# Nanobody substitutions against a NosD domain-containing protein

This site on a NosD domain-containing protein from Pseudomonadota mixes exposed hydrophobic side chains with acids, bases and amides. A binder has to cover the greasy patches while leaving the polar groups between them either paired or in water.

All structures here are predicted, and every verdict on binding comes from scoring their interfaces, not from measurement.

Target sequence: MLNNLFVDNGDGLELTRGAAFNLVANNLFTSTKANPEPSQGIEILWGNDNAVVGNKFENYSDGLQINWGKRNYIAYNELTNNSIGFNLTGDGNIFDSNKVHGNRVGVAIRSEKDANARTTLTKNLIWNNGKDIKRCEA

Starting nanobody: QVQLQESGGGLVQPGGSLRLSCAASGSILSIDDVGWYRQAPGKQREPVAISKGNGSTHYAEPVKGRFTISRDNAQNKVYLQMNSLKPEDTAVYYCWLFNYLDVSQSWGQGTQVTVSS

Predicted complex (target, then binder):
Amino acid sequence: MLNNLFVDNGDGLELTRGAAFNLVANNLFTSTKANPEPSQGIEILWGNDNAVVGNKFENYSDGLQINWGKRNYIAYNELTNNSIGFNLTGDGNIFDSNKVHGNRVGVAIRSEKDANARTTLTKNLIWNNGKDIKRCEA
Amino acid sequence: QVQLQESGGGLVQPGGSLRLSCAASGSILSIDDVGWYRQAPGKQREPVAISKGNGSTHYAEPVKGRFTISRDNAQNKVYLQMNSLKPEDTAVYYCWLFNYLDVSQSWGQGTQVTVSS
């Protein structure tokens, strides 16, 4: 998925079980509707070994949500004006050089009395959120 | 914080069925995600089934086609129907909820399911 515009699509893109080695790059994911129904720019649900690079996510419930996806590379994305920027559970995912700002919660980490949350955050800029990082109770 | 309590576990023979129930002490909002995890002895807790607030349901590969998650938001209940049970399904089963308003999760205490001859 390269150089696409996703507008008012409710849920954006799902990377489910069997979705592996995909590149999702340089897309704009945006919603123009405030909606109580949960919406995600990208949802990785048991998707493994994917790369999400250089995308912008705005105005979702979750800009990007990972549910039990592993070893995904998430880099150089911008997440802004979402309820939750990154909403994370899963082992071995790497978040590198992302910009996360202007969200109600920047990064929600759903851990973590479990061994599956070896999440790496490196060189990310996380600022001007209602709460920058929230570690959810296990 | 929502408190969760599972019930319906027990001992069953291979090929049998059980229905797990999960009662929530607070409201299960229509936007919340709910699900079931399990933990076998000596293993990590693993996801089994999820019912997302958007209405979709998803299953771990080993249980697909045999287990069905359902939810009753009005009665604050979540269910897991488990059919064609195998010894490999032996585990403690945990109810789980993610609350989007609070950005928090809740776990039940667990209920034991044992599948043995």

Numbering is sequential along each chain and follows no antibody scheme. Each mutant is made from, and compared with, the best design so far, called the incumbent.

## Phe98Met

Phe98, in the binder's CDR3, rests against target Ile84 and Arg110. The mutant comes out behind in the prediction. Methionine keeps only Arg110, which suggests that the ring is better shaped to span both.

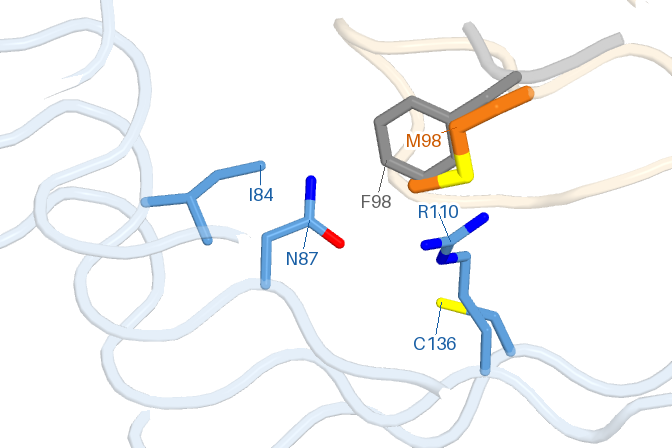
Phe98Met, with the old side chain gray, the new one orange, and target Ile84, Asn87, Arg110 and Cys136 blue. The close-ups each come from a single predicted structure, whose polar contacts are dashed; the discussion ignores those that don't recur across predictions.

## Ile31Leu and Lys52Trp

Ile31 in CDR1 touches target Pro38, while Lys52 in CDR2 forms a salt bridge with target Glu43 and a hydrogen bond with Gln65. The predicted loss is large. The nanobody docks differently, with Trp52 on target Lys123 and Leu125 and no stable partner for Leu31. Losing the charge pair may be responsible, but neither substitution is tested alone.

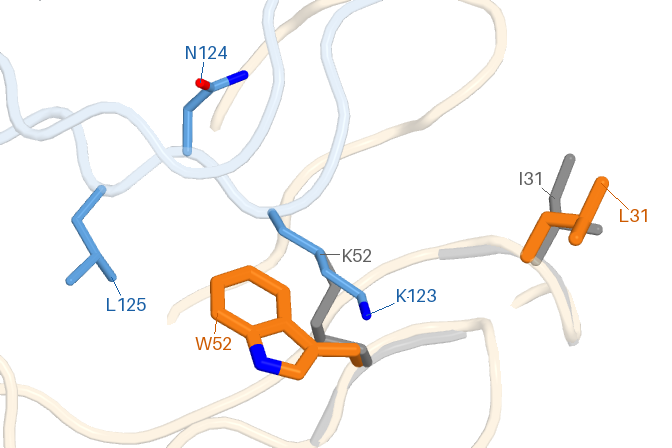
Ile31Leu and Lys52Trp near target Lys123, Asn124 and Leu125, with the old binder overlaid on the new pose.

## Tyr59Asn

Tyr59 in CDR2 only grazes target Arg17 and Trp46. The predicted effect is positive, and Asn59 joins the incumbent. Asparagine is just as peripheral, although framework Gln44 now meets target Asp114. The local contacts do not explain the gain.

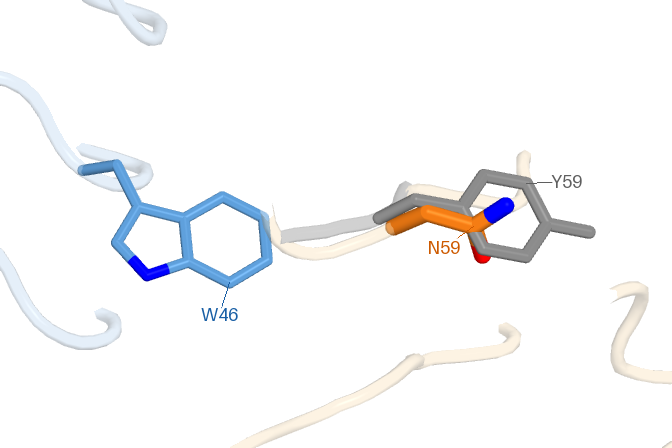
Tyr59Asn beside target Trp46.

## Asp33Tyr

Asp33 in CDR1 hardly reaches target Gln65. The prediction is about level, so the incumbent stays. Tyrosine lies against target Gln65 and hydrogen-bonds to it and Gln40, but binder Lys52 loses its own Gln65 bond and its packing against target Glu43. These changes may cancel.

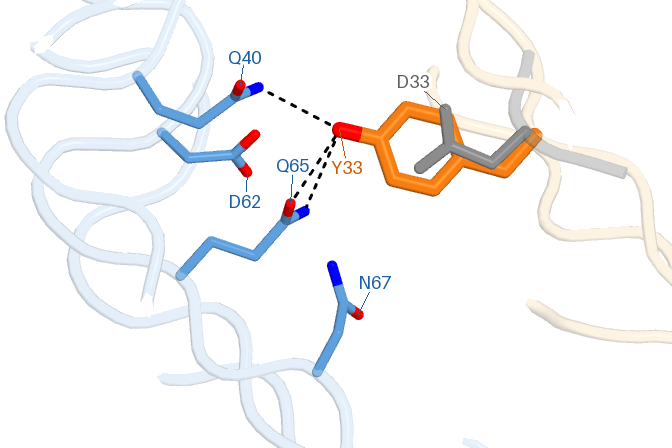
Asp33Tyr with target Gln40, Asp62, Gln65 and Asn67.

## Gly53Asp and Phe98Ile

Gly53 in CDR2 skims target Pro38, and the incumbent's Phe98 contacts target Ile84, Asn87 and Arg110. This mutant falls far behind in the prediction. It cannot be placed reliably on the target, so no contacts reveal which substitution is at fault.

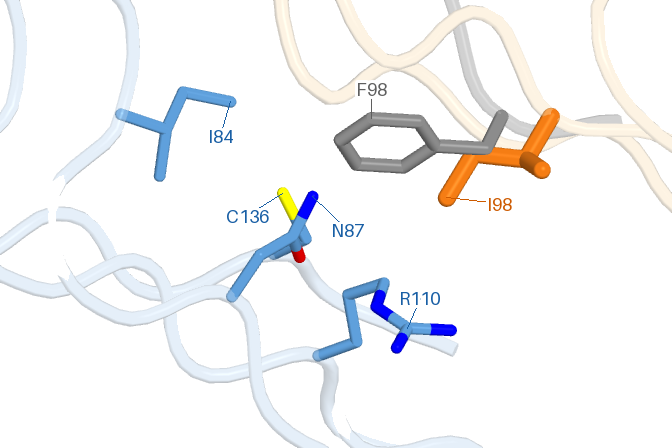
Phe98Ile with target Ile84, Asn87, Arg110 and Cys136.

## Phe98Leu

Leucine replaces the binder ring that covers target Ile84, Asn87 and Arg110. The result is a predicted loss. Leu98 retains only Arg110, and CDR3 loses backbone hydrogen bonds to target Arg104 and Lys134, though its Val103 gains target Cys136. Hydrophobicity alone seems insufficient here.

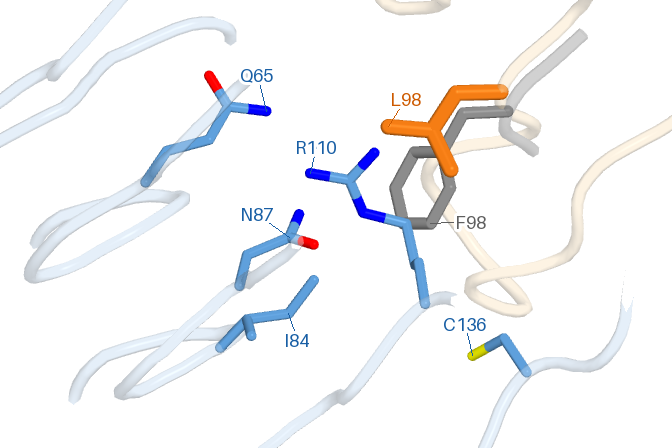
Phe98Leu among target Gln65, Ile84, Asn87, Arg110 and Cys136.

## Tyr100Pro

Tyr100 in CDR3 sits against target Ser61, Asp62 and Ile84, with a backbone hydrogen bond to Arg104. The predicted effect is negative. Proline keeps only the backbone bond, and binder Ile31, Phe98 and Val103 also lose packing. Its small ring probably leaves the space underfilled.

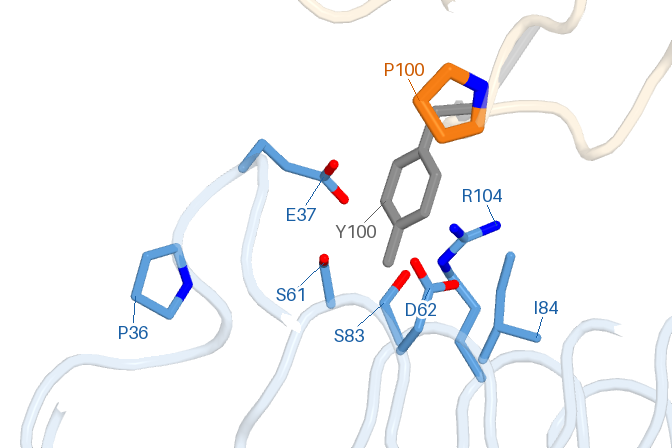
Tyr100Pro with target residues including Ser61, Asp62, Ile84 and Arg104.

## Lys52Tyr and Asn59Tyr

Binder Lys52 pairs with target Glu43 and Gln65, while binder Asn59 brushes target Arg17 and Trp46. In the prediction, the double mutant comes out behind. The pose changes, putting Tyr52 on target Lys123 and leaving Tyr59 without a lasting contact. Lys52 may help fix the orientation, but undoing the earlier gain at 59 confounds the comparison.

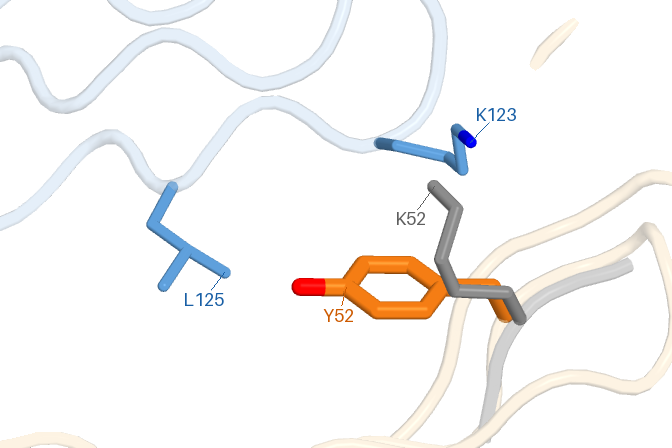
Lys52Tyr near target Lys123 and Leu125, with the old binder overlaid on the new pose.

## Gln105Met

Gln105 in CDR3 lies along target Arg110 and Cys136 and hydrogen-bonds to the target backbone at Ser111 and Cys136. A predicted gain makes this mutant the incumbent.

Met105 keeps that packing, adds target Glu137 and bonds to Cys136 backbone to backbone. Binder Trp96, Phe98 and Tyr100 gain contacts with target Trp68, Cys136 and Pro38 respectively, while framework contacts with target Glu112 and Asp114 are lost. A flexible nonpolar chain may seat CDR3 better, with the main chain supplying the hydrogen bonding.

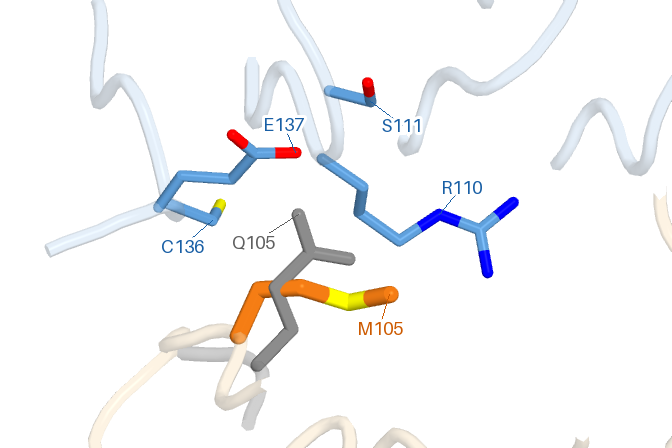
Gln105Met with target Arg110, Ser111, Cys136 and Glu137.

## Ile31Thr and Asp33Glu

In CDR1, Ile31 leans on target Pro38, and Asp33 scarcely meets target Gln65 and Arg110. The pair comes out ahead in the prediction, and both are kept.

Thr31 still touches Pro38. Glu33 forms a salt bridge with Arg110 and a hydrogen bond with Gln65, which loses its bond to binder Tyr100. Glutamate's extra methylene plausibly brings the charge within reach, although neither substitution is isolated.

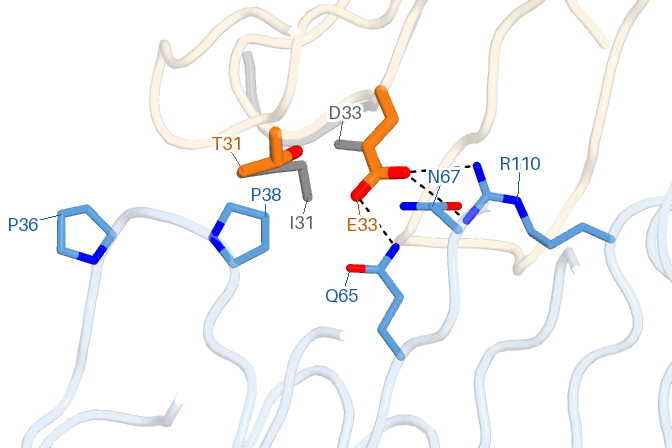
Ile31Thr and Asp33Glu with target Pro36, Pro38, Gln65, Asn67 and Arg110.

## Tyr100Asp and Val103Ile

Binder Tyr100 covers target Pro38, Asp62 and Ile84 and hydrogen-bonds to Asp62. Further along CDR3, Val103 nestles against target Ile84, Val105 and Lys134. The predicted effect is strongly negative.

Asp100 hydrogen-bonds to target Ser61 and Asn87, but sits close to the target acids Glu37 and Asp62. Ile103 keeps valine's partners and adds target Cys136. Repulsion and lost ring packing at 100 are the likelier causes, though a cost from Ile103 cannot be excluded.

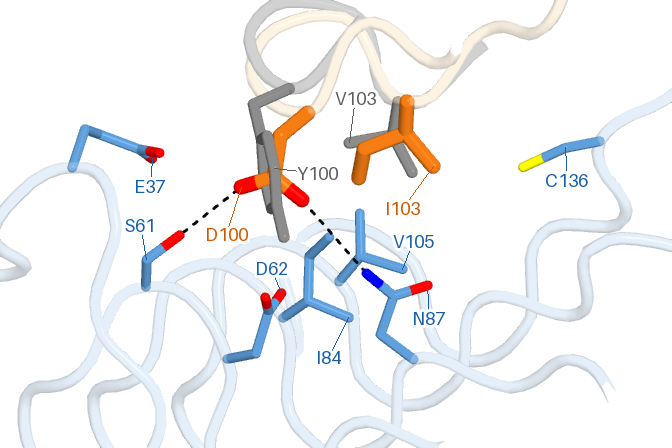
Tyr100Asp and Val103Ile with target residues including Glu37, Asp62, Ile84 and Val105.

## Phe98Lys

Binder Phe98 spans target Ile84 and Arg110. Lysine brings a large predicted loss. In a shifted pose, it hydrogen-bonds to target Asn67 and Thr89 and touches Trp68 and Arg110, while binder Glu33 loses its salt bridge. A cation probably fits poorly beside that arginine, and Ile84 again loses this partner.

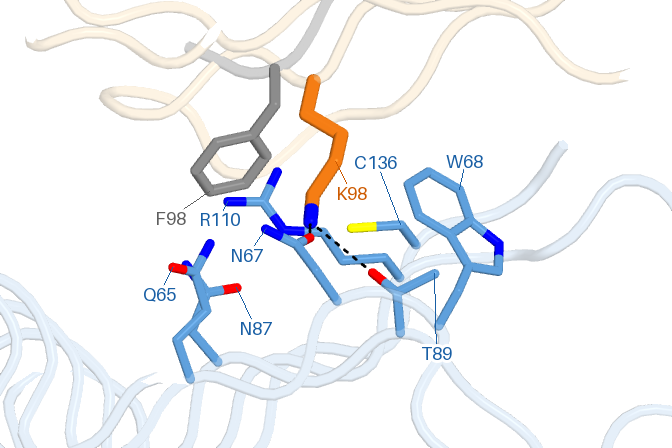
Phe98Lys with target residues including Asn67, Trp68, Thr89 and Arg110.

## Tyr100Trp

Tryptophan replaces the binder tyrosine lying on target Pro38, Asp62 and Ile84. The incumbent stays ahead in the prediction. Trp100 preserves the hydrogen bonds to target Asp62 and Arg104 but, like proline and aspartate, misses Ile84. Ring shape appears to matter more than size.

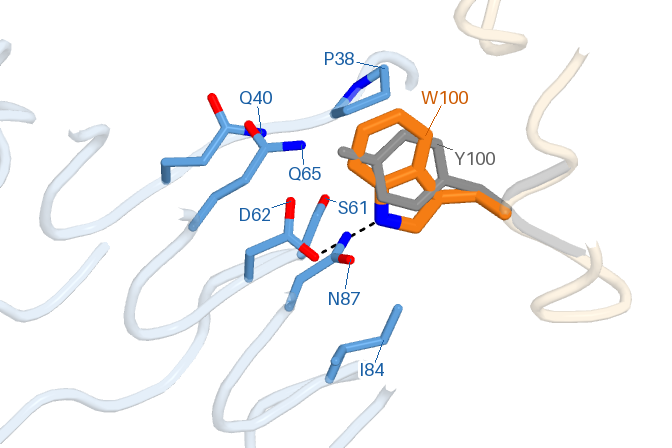
Tyr100Trp with target residues including Pro38, Asp62 and Ile84.

## Asn59Tyr and Met105Gln

Both substitutions restore starting residues. Binder Asn59 now has a backbone hydrogen bond to target Arg17, and Met105 contacts target Cys136 and Glu137. Together they give a predicted loss. Tyr59 keeps the Arg17 bond and Gln105 resumes its earlier contacts, but binder Ala60, Trp96 and Trp107 lose target Trp46, Trp68 and Glu137 respectively. That reduced packing may explain the result.

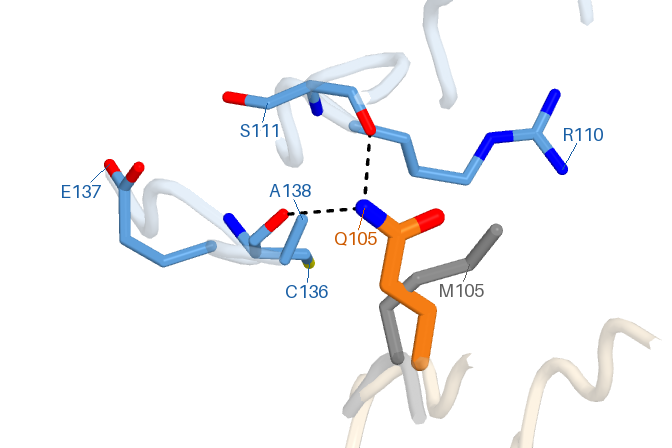
Met105Gln with target Arg110, Ser111, Cys136, Glu137 and Ala138.

## Thr31Lys

Thr31 in CDR1 rests on target Pro38. The prediction is essentially unchanged, and threonine stays. Lysine also touches Pro38, suggesting that this contact tolerates varied side chains.

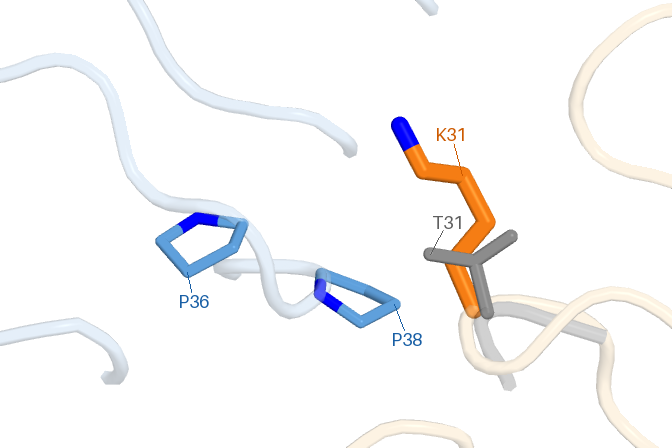
Thr31Lys beside target Pro36 and Pro38.

## Ile31Thr, Asp33Glu, Tyr59Asn and Gln105Met combined

The best design overall carries these four substitutions. It comes out far ahead of the start in the prediction, with a confidently modelled interface.

Final sequence: QVQLQESGGGLVQPGGSLRLSCAASGSILSTDEVGWYRQAPGKQREPVAISKGNGSTHNAEPVKGRFTISRDNAQNKVYLQMNSLKPEDTAVYYCWLFNYLDVSMSWGQGTQVTVSS

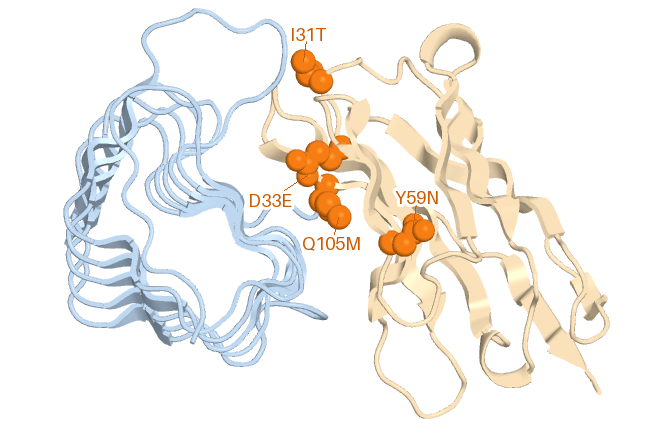
The final complex, with the target pale blue, the binder pale orange and the substituted side chains as orange spheres.

The predictions favor a CDR3 that gathers Phe98, Tyr100 and Val103 around target Ile84, with Tyr100 also hydrogen-bonding to target Asp62 and Met105 lying along target Cys136 and Glu137. Around this core, the favored design matches charges: binder Lys52 with target Glu43, and binder Glu33 with target Arg110, though neither pairing is tested alone. Binder position 31 appears tolerant, and 59 prefers asparagine to tyrosine for unclear reasons.

On the binder, the predictions argue against aliphatic or cationic replacements at 98 and against proline or tryptophan at 100. With less certainty, they also disfavor an acid at 100 and aromatic rings in place of Lys52.